# A helical minibinder on the acidic face of an Aha1-like domain

The binder covered a largely acidic surface of its bacterial target, an Activator of Hsp90 ATPase homologue 1/2-like C-terminal domain-containing protein. Two target helices, nearby strands and their connecting loops made up the site. Every structure here was predicted, and every binding outcome was inferred from those structures without measurement.

Target sequence: MSGVVEKTLRLTASPERVWNALTDPMELRQWFPEDAELDPRPGSAGWFEWTDHGRFSVRIEEMEPPVRLVWTWAREPGVALDEGHRTTVEWTLTRRDDGGTTLRVRESGFADRKHRDQNDAGWDEELDELVQHLEEDPVSRARPTEGRKAGSRPRPRR

Starting binder, 66 residues: MSKEEYQKAIRRAFKVMKLADYEDYQELKEAKREFRRAWRKEKDEETLLEARNELMSAVERVAAKQ

The two are predicted to dock like this:
């Protein structure tokens, strides 16, 4: 197939709710990285970190709340975004008539097929975590916004 | 459960998973995913320990084959 990964989810959550799950570092930490630093504005740089995979540099490229978010991120942990290989992740949120969201993620710019295939499998897993996160009532938090392996994440071989 | 205890279990699981056959890999992956989810969701101590123990039991059984 092509050198891209593309996944589509039909979510019961509204676009605004999904947007917070994608952009608030405190919420990202509940389904995607274990820790994150990310100022949600165009051009800002930050990082996503997993205990077993390391820390990956990230930069917000585009942001149109609540419909479109684009970031780039490093393939390798510990490498500056401009010094190694990176891919582009594009999120598109479309409001449905039932108030839910059709969420699309597209990752492109893979170095090779192995990189693409690892992240294809990784997105399946992380998006399942996103679905479970959105279905779970945020427990008693003052703001409910607020959790990969895909991308350049090191992934164990099977 | 401390962050250090969490990280140690996750790193151990990761090392064992890298050498596991397909079936053992899938078992470890699922147990690790459940433990990580409990950690990230700040589940109570009993839930965290149960998930950690389930993961580490599987990890040590698989490691014994290696």
């Amino acid at each position: 197939m092509s050198g891209v990964v593309e996944k589509t989810l039909r979510l019961t959550a509204s676009p605004e709710r999904v947007w917070n799950a994608l952009t608030d570092p405190m919420e990202l930490r509940q389904w995607f990285p274990e820790d994150a630093e990310l100022d949600p504005r165009p051009g800002s740089a930050g990082w996503f970190e997993w205990t077993d995979h390391g820390r990956f540099s990230v930069r917000i490229e585009e942001m149109e709340p609540p419909v479109r978010l684009v970031w780039t991120w490093a393939r390798e942990p510990g490498v500056a975004l401009d010094e190694g290989h990176r891919t582009t992740v594009e999120w598109t949120l479309t409001r449905r008539d039932d108030g839910g969201t059709t969420l699309r993620v597209r990752e492109s710019g893979f170095a090779d097929r192995k990189h693409r295939d690892q992240n294809d499998a990784g997105w399946d897993e992380e998006l399942d975590e996103l679905v479970q996160h959105l279905e779970e009532d945020p427990v008693s938090r003052a703001r409910p916004t607020e959790g990969r392996k895909a991308g350049s994440r090191p992934r164990p071989r099977r | 459960m401390s962050k250090e205890e969490y990280q140690k279990a996750i790193r151990r699981a990761f090392k064992v998973m890298k050498l596991a056959d397909y079936e053992d890999y899938q078992e470890l992956k699922e147990a690790k995913r459940e433990f990580r989810r409990a950690w990230r969701k700040e589940k109570d101590e009993e839930t965290l320990l149960e998930a950690r123990n389930e993961l580490m039991s599987a990890v040590e059984r698989v490691a014994a084959k290696q």

Binder helix 1 lay against the target's Thr51, Asp52 and Glu34. Helix 2 presented lysines and arginines to Asp52, the stretch from Gln30 to Glu34, and the acidic run from Glu125 to Glu136. Each variant was compared with the baseline, the best design up to that point. Mutations always refer to the binder.

## The two ends of the helix 2 face

The first variant was K29N+R40K. Lys29 had formed a salt bridge with target Glu125, while Arg40 had packed against target Gln30 and Trp31 and hydrogen-bonded to the backbone of Trp31 and Phe32. Carrying both mutations, the binder formed a stronger predicted interaction, and this became the baseline. Asn29 hydrogen-bonded to Glu125, and Lys40 kept the backbone bonds while lying against Gln30 and Glu34. The binder shifted, bringing its Arg33 onto the side chain and backbone of Glu125. The shorter side chains may have allowed a better fit, though neither was tested alone.

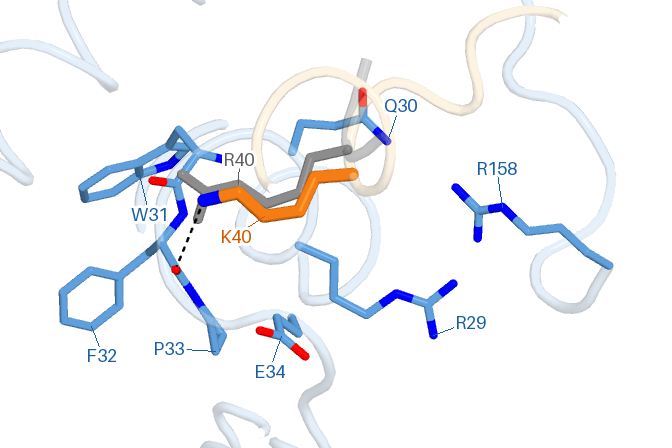
R40K beside target Gln30, Trp31, Phe32 and Glu34, with the old side chain gray, the new one orange and target residues blue. Here and below, any dashes link polar atoms that lie close in one sampled model; the text follows the consensus of the predictions, so the two can differ.

In Q7R+F14L+K41F, the replaced Gln7 had rested on target Thr51, Phe14 on Asp52, and Lys41 had hydrogen-bonded to His133. Predicted binding went down sharply. The binder could not be placed reliably, leaving its new contacts unknown. Phenylalanine cannot supply lysine's hydrogen bond, which was one possible cost.

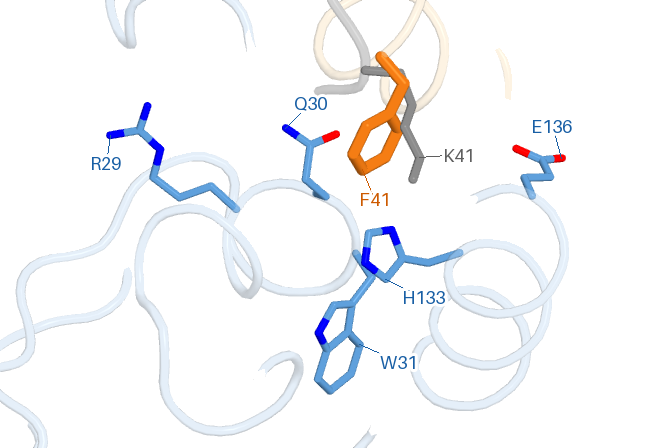
K41F, overlaid on the earlier pose, near target Gln30, His133 and Glu136.

## The Glu125 helix and the Thr51 loop

F14W+R33Y+E42K altered Phe14 on target Asp52, Arg33, which held the Glu125 backbone and paired with Glu129, and Glu42, which had no lasting contact. Versus the baseline, this variant was probably a much weaker binder. Trp14 reached target His53 as well as Asp52, and Tyr33 hydrogen-bonded to Glu126, but the Glu129 salt bridge disappeared. Lys42 stayed free, and the shifted binder lost Lys40's bond to Trp31. A neutral ring seemed a poor substitute for arginine among carboxylates.

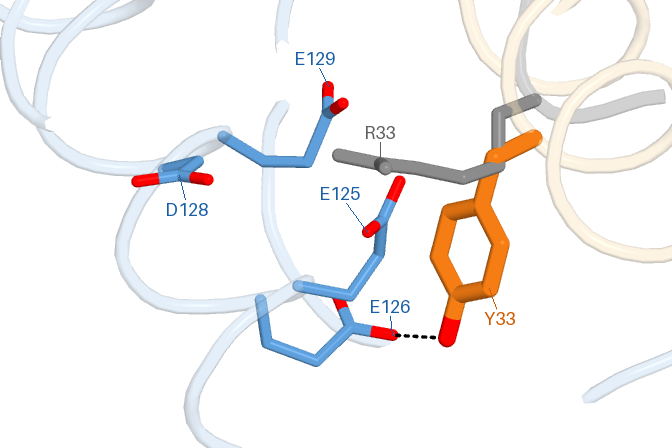
R33Y beside target Glu125, Glu126, Asp128 and Glu129.

Q7M+I10D replaced Gln7 and Ile10, which both packed against target Thr51, with Ile10 also covering Asp52. Modelled binding was far weaker, and no dependable arrangement emerged. Putting an aspartate beside Asp52 plausibly exchanged nonpolar packing for charge repulsion.

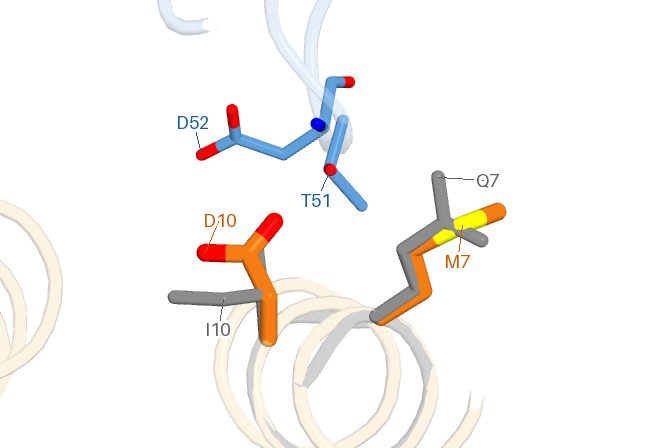
I10D and Q7M, overlaid on the earlier pose, at target Thr51 and Asp52.

N29F+R33H+E42K changed Asn29 and Arg33, both hydrogen-bonded to target Glu125, along with the free Glu42. The computed effect on binding was a large reduction. In the shifted complex, Phe29 only grazed target Glu125 and Arg153, His33 offered a hydrogen bond to Glu129 in place of the salt bridge, and Lys42 remained unengaged. Histidine probably lacked the reach and steady charge of arginine.

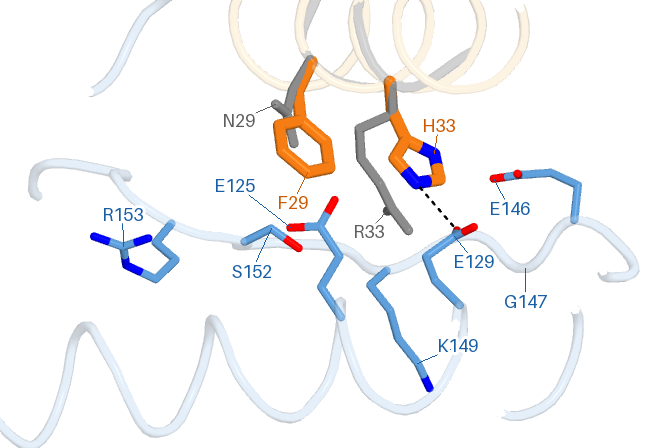
R33H and N29F near target Glu125, Glu129 and Arg153, with the old binder overlaid on the new pose.

R11I+K43R replaced Arg11, which lay on target Thr51, and Lys43, a loop residue without a steady partner. This binder's predicted interaction was stronger than the baseline's, and both mutations were carried forward. The pose adjusted, Ile11 packed against Thr51, and Arg43 formed a salt bridge with target Glu136. Either the new ion pair or a better nonpolar match to threonine's methyl group could have been responsible.

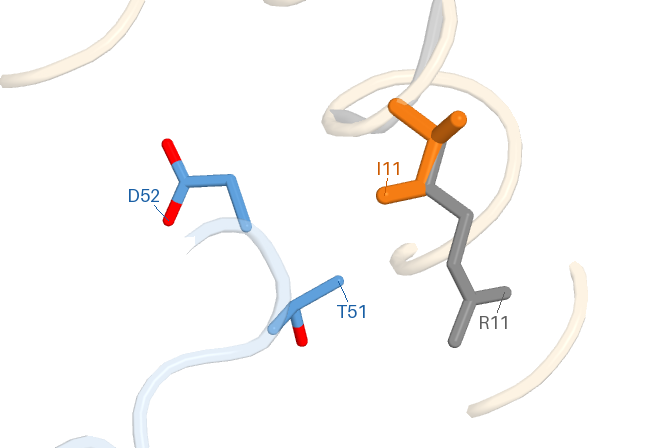
R11I at target Thr51 and Asp52, with the old binder overlaid on the new pose.

R33N+D44L removed Arg33, now bridging both Asp128 and Glu129 of the target while holding Glu125, and Asp44, which had no persistent contact. Expected binding fell steeply, and the model gave no trustworthy placement. Short, neutral asparagine presumably could not serve that acidic cluster, consistent with the tyrosine and histidine variants.

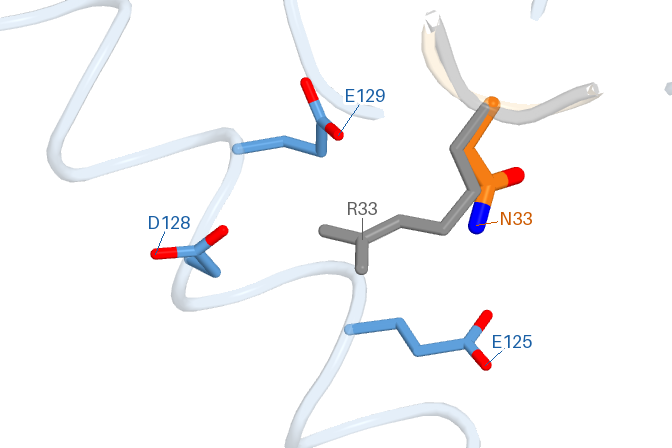
R33N, overlaid on the earlier pose, facing target Glu125, Asp128 and Glu129.

## Around target Glu34 and Asp52

Y6F+K32P+K40R altered Tyr6, hydrogen-bonded to target Glu34, Lys32, paired with Asp52, and Lys40, bonded to the Trp31 and Phe32 backbone. The variant was probably a far weaker binder, and its position on the target was unresolved. Phenylalanine lacks tyrosine's hydroxyl, while proline removes a charge and tends to disrupt helices. These seemed likelier culprits than Arg40, which the starting design had accommodated.

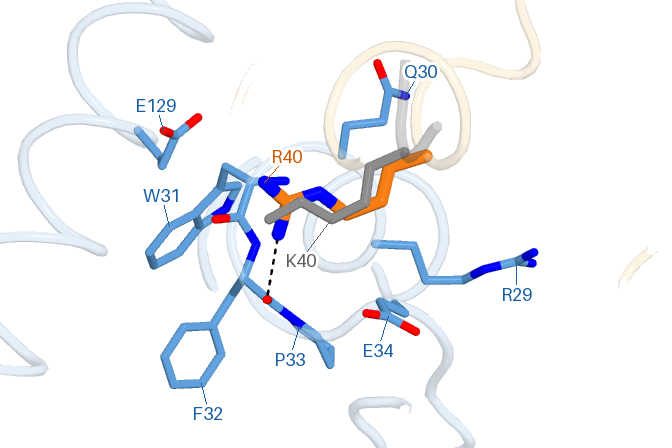
K40R near target Gln30, Trp31, Phe32 and Glu34.

In F14H+K18Q+E42Q, only the original Phe14 had a steady partner, target Asp52. Predicted binding was stronger, making this the baseline. His14 still packed against Asp52, neither glutamine engaged the target, and a shift in pose cost binder Arg37 its hydrogen bond to target Gln132. The contacts did not explain the gain, although a polar ring may suit a neighbouring carboxylate.

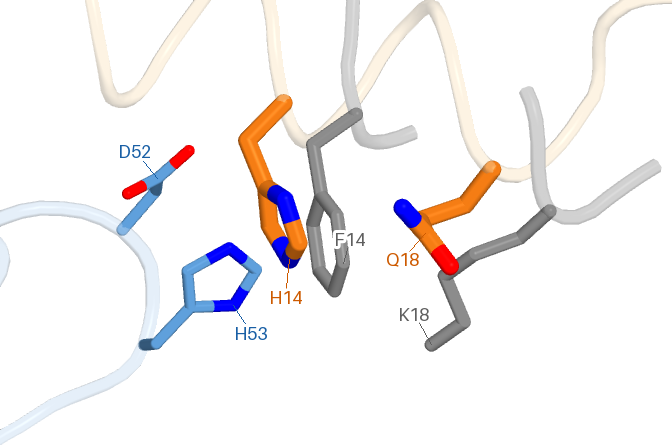
F14H and K18Q, shown with target Asp52 and His53.

K32Y+E34I changed Lys32, the salt-bridge partner of target Asp52, and the binder's own Glu34, which brushed target Arg157 and Arg158. The modelled effect on binding was a reduction. Tyr32 hydrogen-bonded to Asp52, Ile34 found no partner, and binder Arg36 stopped packing against target Glu34. A neutral hydrogen bond apparently did not fully replace the ion pair.

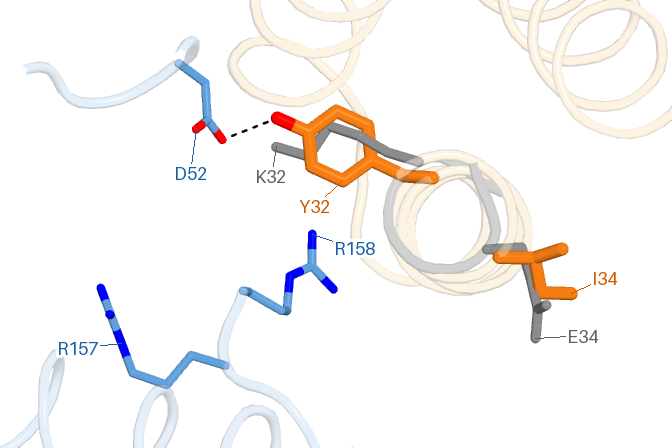
K32Y and E34I, shown with target Asp52, Arg157 and Arg158.

Y6Q+K41S replaced Tyr6 on target Glu34 and Lys41, which by now touched Gln30, hydrogen-bonded to His133 and paired with Glu136. The predicted interaction was much weaker than the baseline's, with no credible docking geometry. Both replacements were polar, but glutamine lacked the ring and serine the length and charge that those contacts probably required.

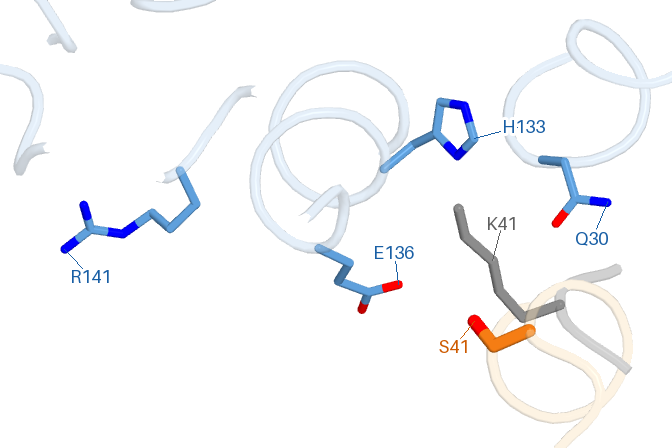
K41S near target Gln30, His133 and Glu136.

## The target's basic tail and the back half of helix 2

Q7F+E30F+E34D changed Gln7 on target Thr51, the unengaged Glu30, and binder Glu34 near the target's arginine-rich tail. Computed binding dropped greatly. After a shift, Phe7 still lay on Thr51, Phe30 skimmed target Arg155, Asp34 formed a salt bridge with it, and Ile11 reached Asp52. These added contacts left the loss unexplained.

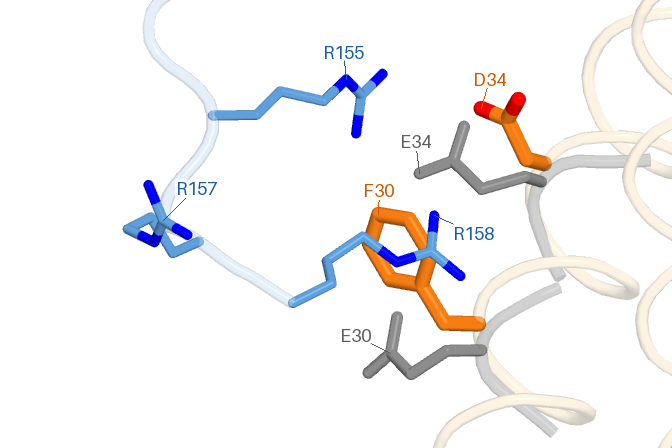
E30F and E34D beside target Arg155, Arg157 and Arg158.

R36Q+K40R replaced Arg36, which packed against target Trp50 and bridged Glu34 and Asp52, and Lys40, bonded to the Trp31 and Phe32 backbone. This was probably a much weaker binder than the baseline. Gln36 retained only a hydrogen bond to Glu34. In the altered pose, Arg40 traded the backbone bonds for a salt bridge with target Glu129, and binder Arg33 lost Asp128. Removing the charge between two carboxylates may have unsettled the whole helix.

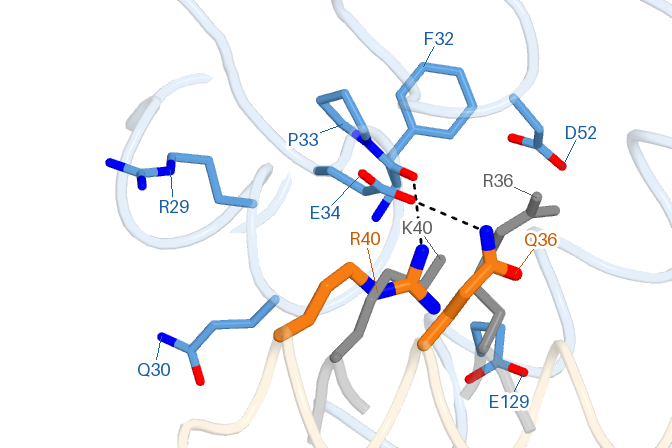
K40R and R36Q among target Gln30, Phe32, Glu34, Asp52 and Glu129.

E34P+K41A+E54R altered binder Glu34 near the tail, Lys41 against target Gln30, His133 and Glu136, and Glu54, an unengaged residue of helix 3. Predicted binding was weaker. The binder moved, Ala41 scarcely reached Gln30, and neither Pro34 nor Arg54 made lasting contact. The loss of lysine's polar contacts and a proline within helix 2 were both plausible causes.

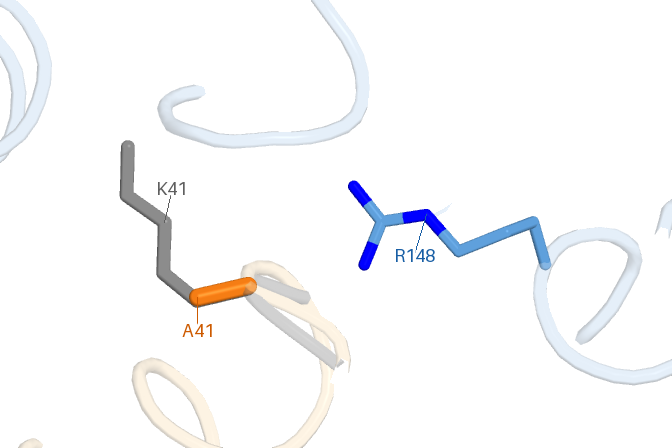
K41A, shown with target Arg148, with the old binder overlaid on the new pose.

E34S+R37V+R43L changed binder Glu34 again, along with Arg37 and Arg43, the partners of target Glu129 and Glu136. The expected effect on binding was a large reduction. Val37 made only glancing contact with Glu129, while Ser34 and Leu43 made none steadily. As the pose shifted, binder Arg33, Lys40 and Lys41 also lost contacts, suggesting that the arginines had helped position their neighbours.

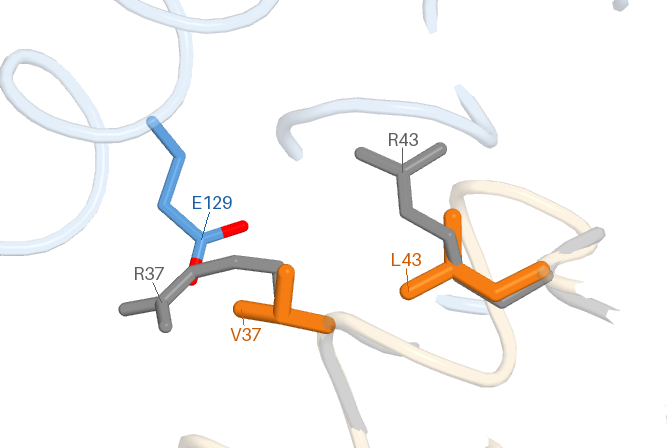
R37V and R43L, shown with target Glu129, with the old binder overlaid on the new pose.

K3N+R36Y replaced Lys3, which had no regular partner, and Arg36, set among target Glu34, Trp50 and Asp52. The modelled interaction was far weaker than the baseline's, and the binder had no well-defined position. Like glutamine, tyrosine could not balance the two carboxylates, which again pointed to the arginine's charge.

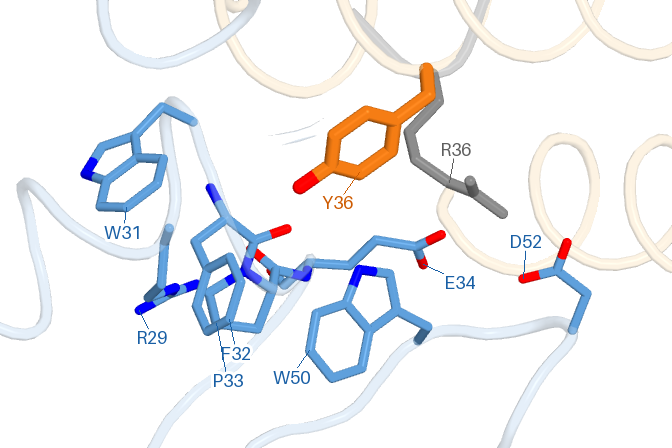
R36Y, overlaid on the earlier pose, near target Glu34, Trp50 and Asp52.

## What this surface favored

The best design carried R11I+F14H+K18Q+K29N+R40K+E42Q+K43R. It was predicted to bind far better than the start, with a confidently modelled interface.

Final binder: MSKEEYQKAIIRAHKVMQLADYEDYQELNEAKREFRRAWKKQRDEETLLEARNELMSAVERVAAKQ

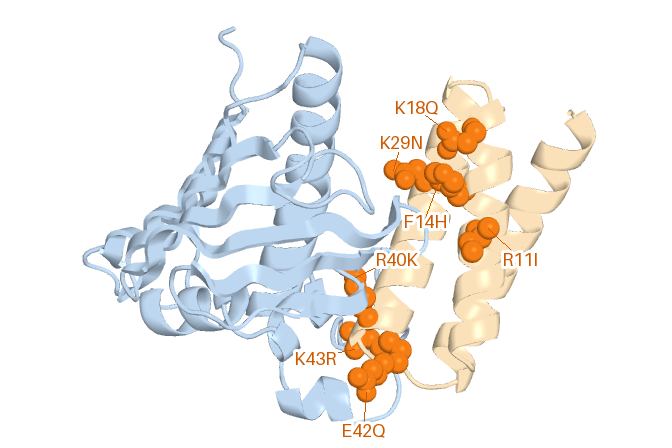
The final complex, with the target pale blue, the binder pale orange and side chains differing from the start as orange spheres.

Because mutations always came in groups, individual preferences remained inferences. The predictions chiefly favored long, positive side chains on the binder: Arg33 and Arg37 toward target Asp128 and Glu129, Lys32 and Arg36 toward Asp52 and Glu34, and Lys41 and Arg43 toward Glu136. They also favored Lys40 against the target's Trp31 and Phe32 backbone, and a small hydrogen-bonding Asn29 beside Glu125. On helix 1, the preferred set was Tyr6 bonding to target Glu34, with Gln7, Ile10, Ile11 and His14 covering Thr51 and Asp52.

The predictions disfavored neutral replacements at binder positions 32, 33, 36, 37 and 41, even ones able to hydrogen-bond. They likewise argued against an acid at position 10, prolines in helix 2, and relying on extra contacts with the target's basic tail.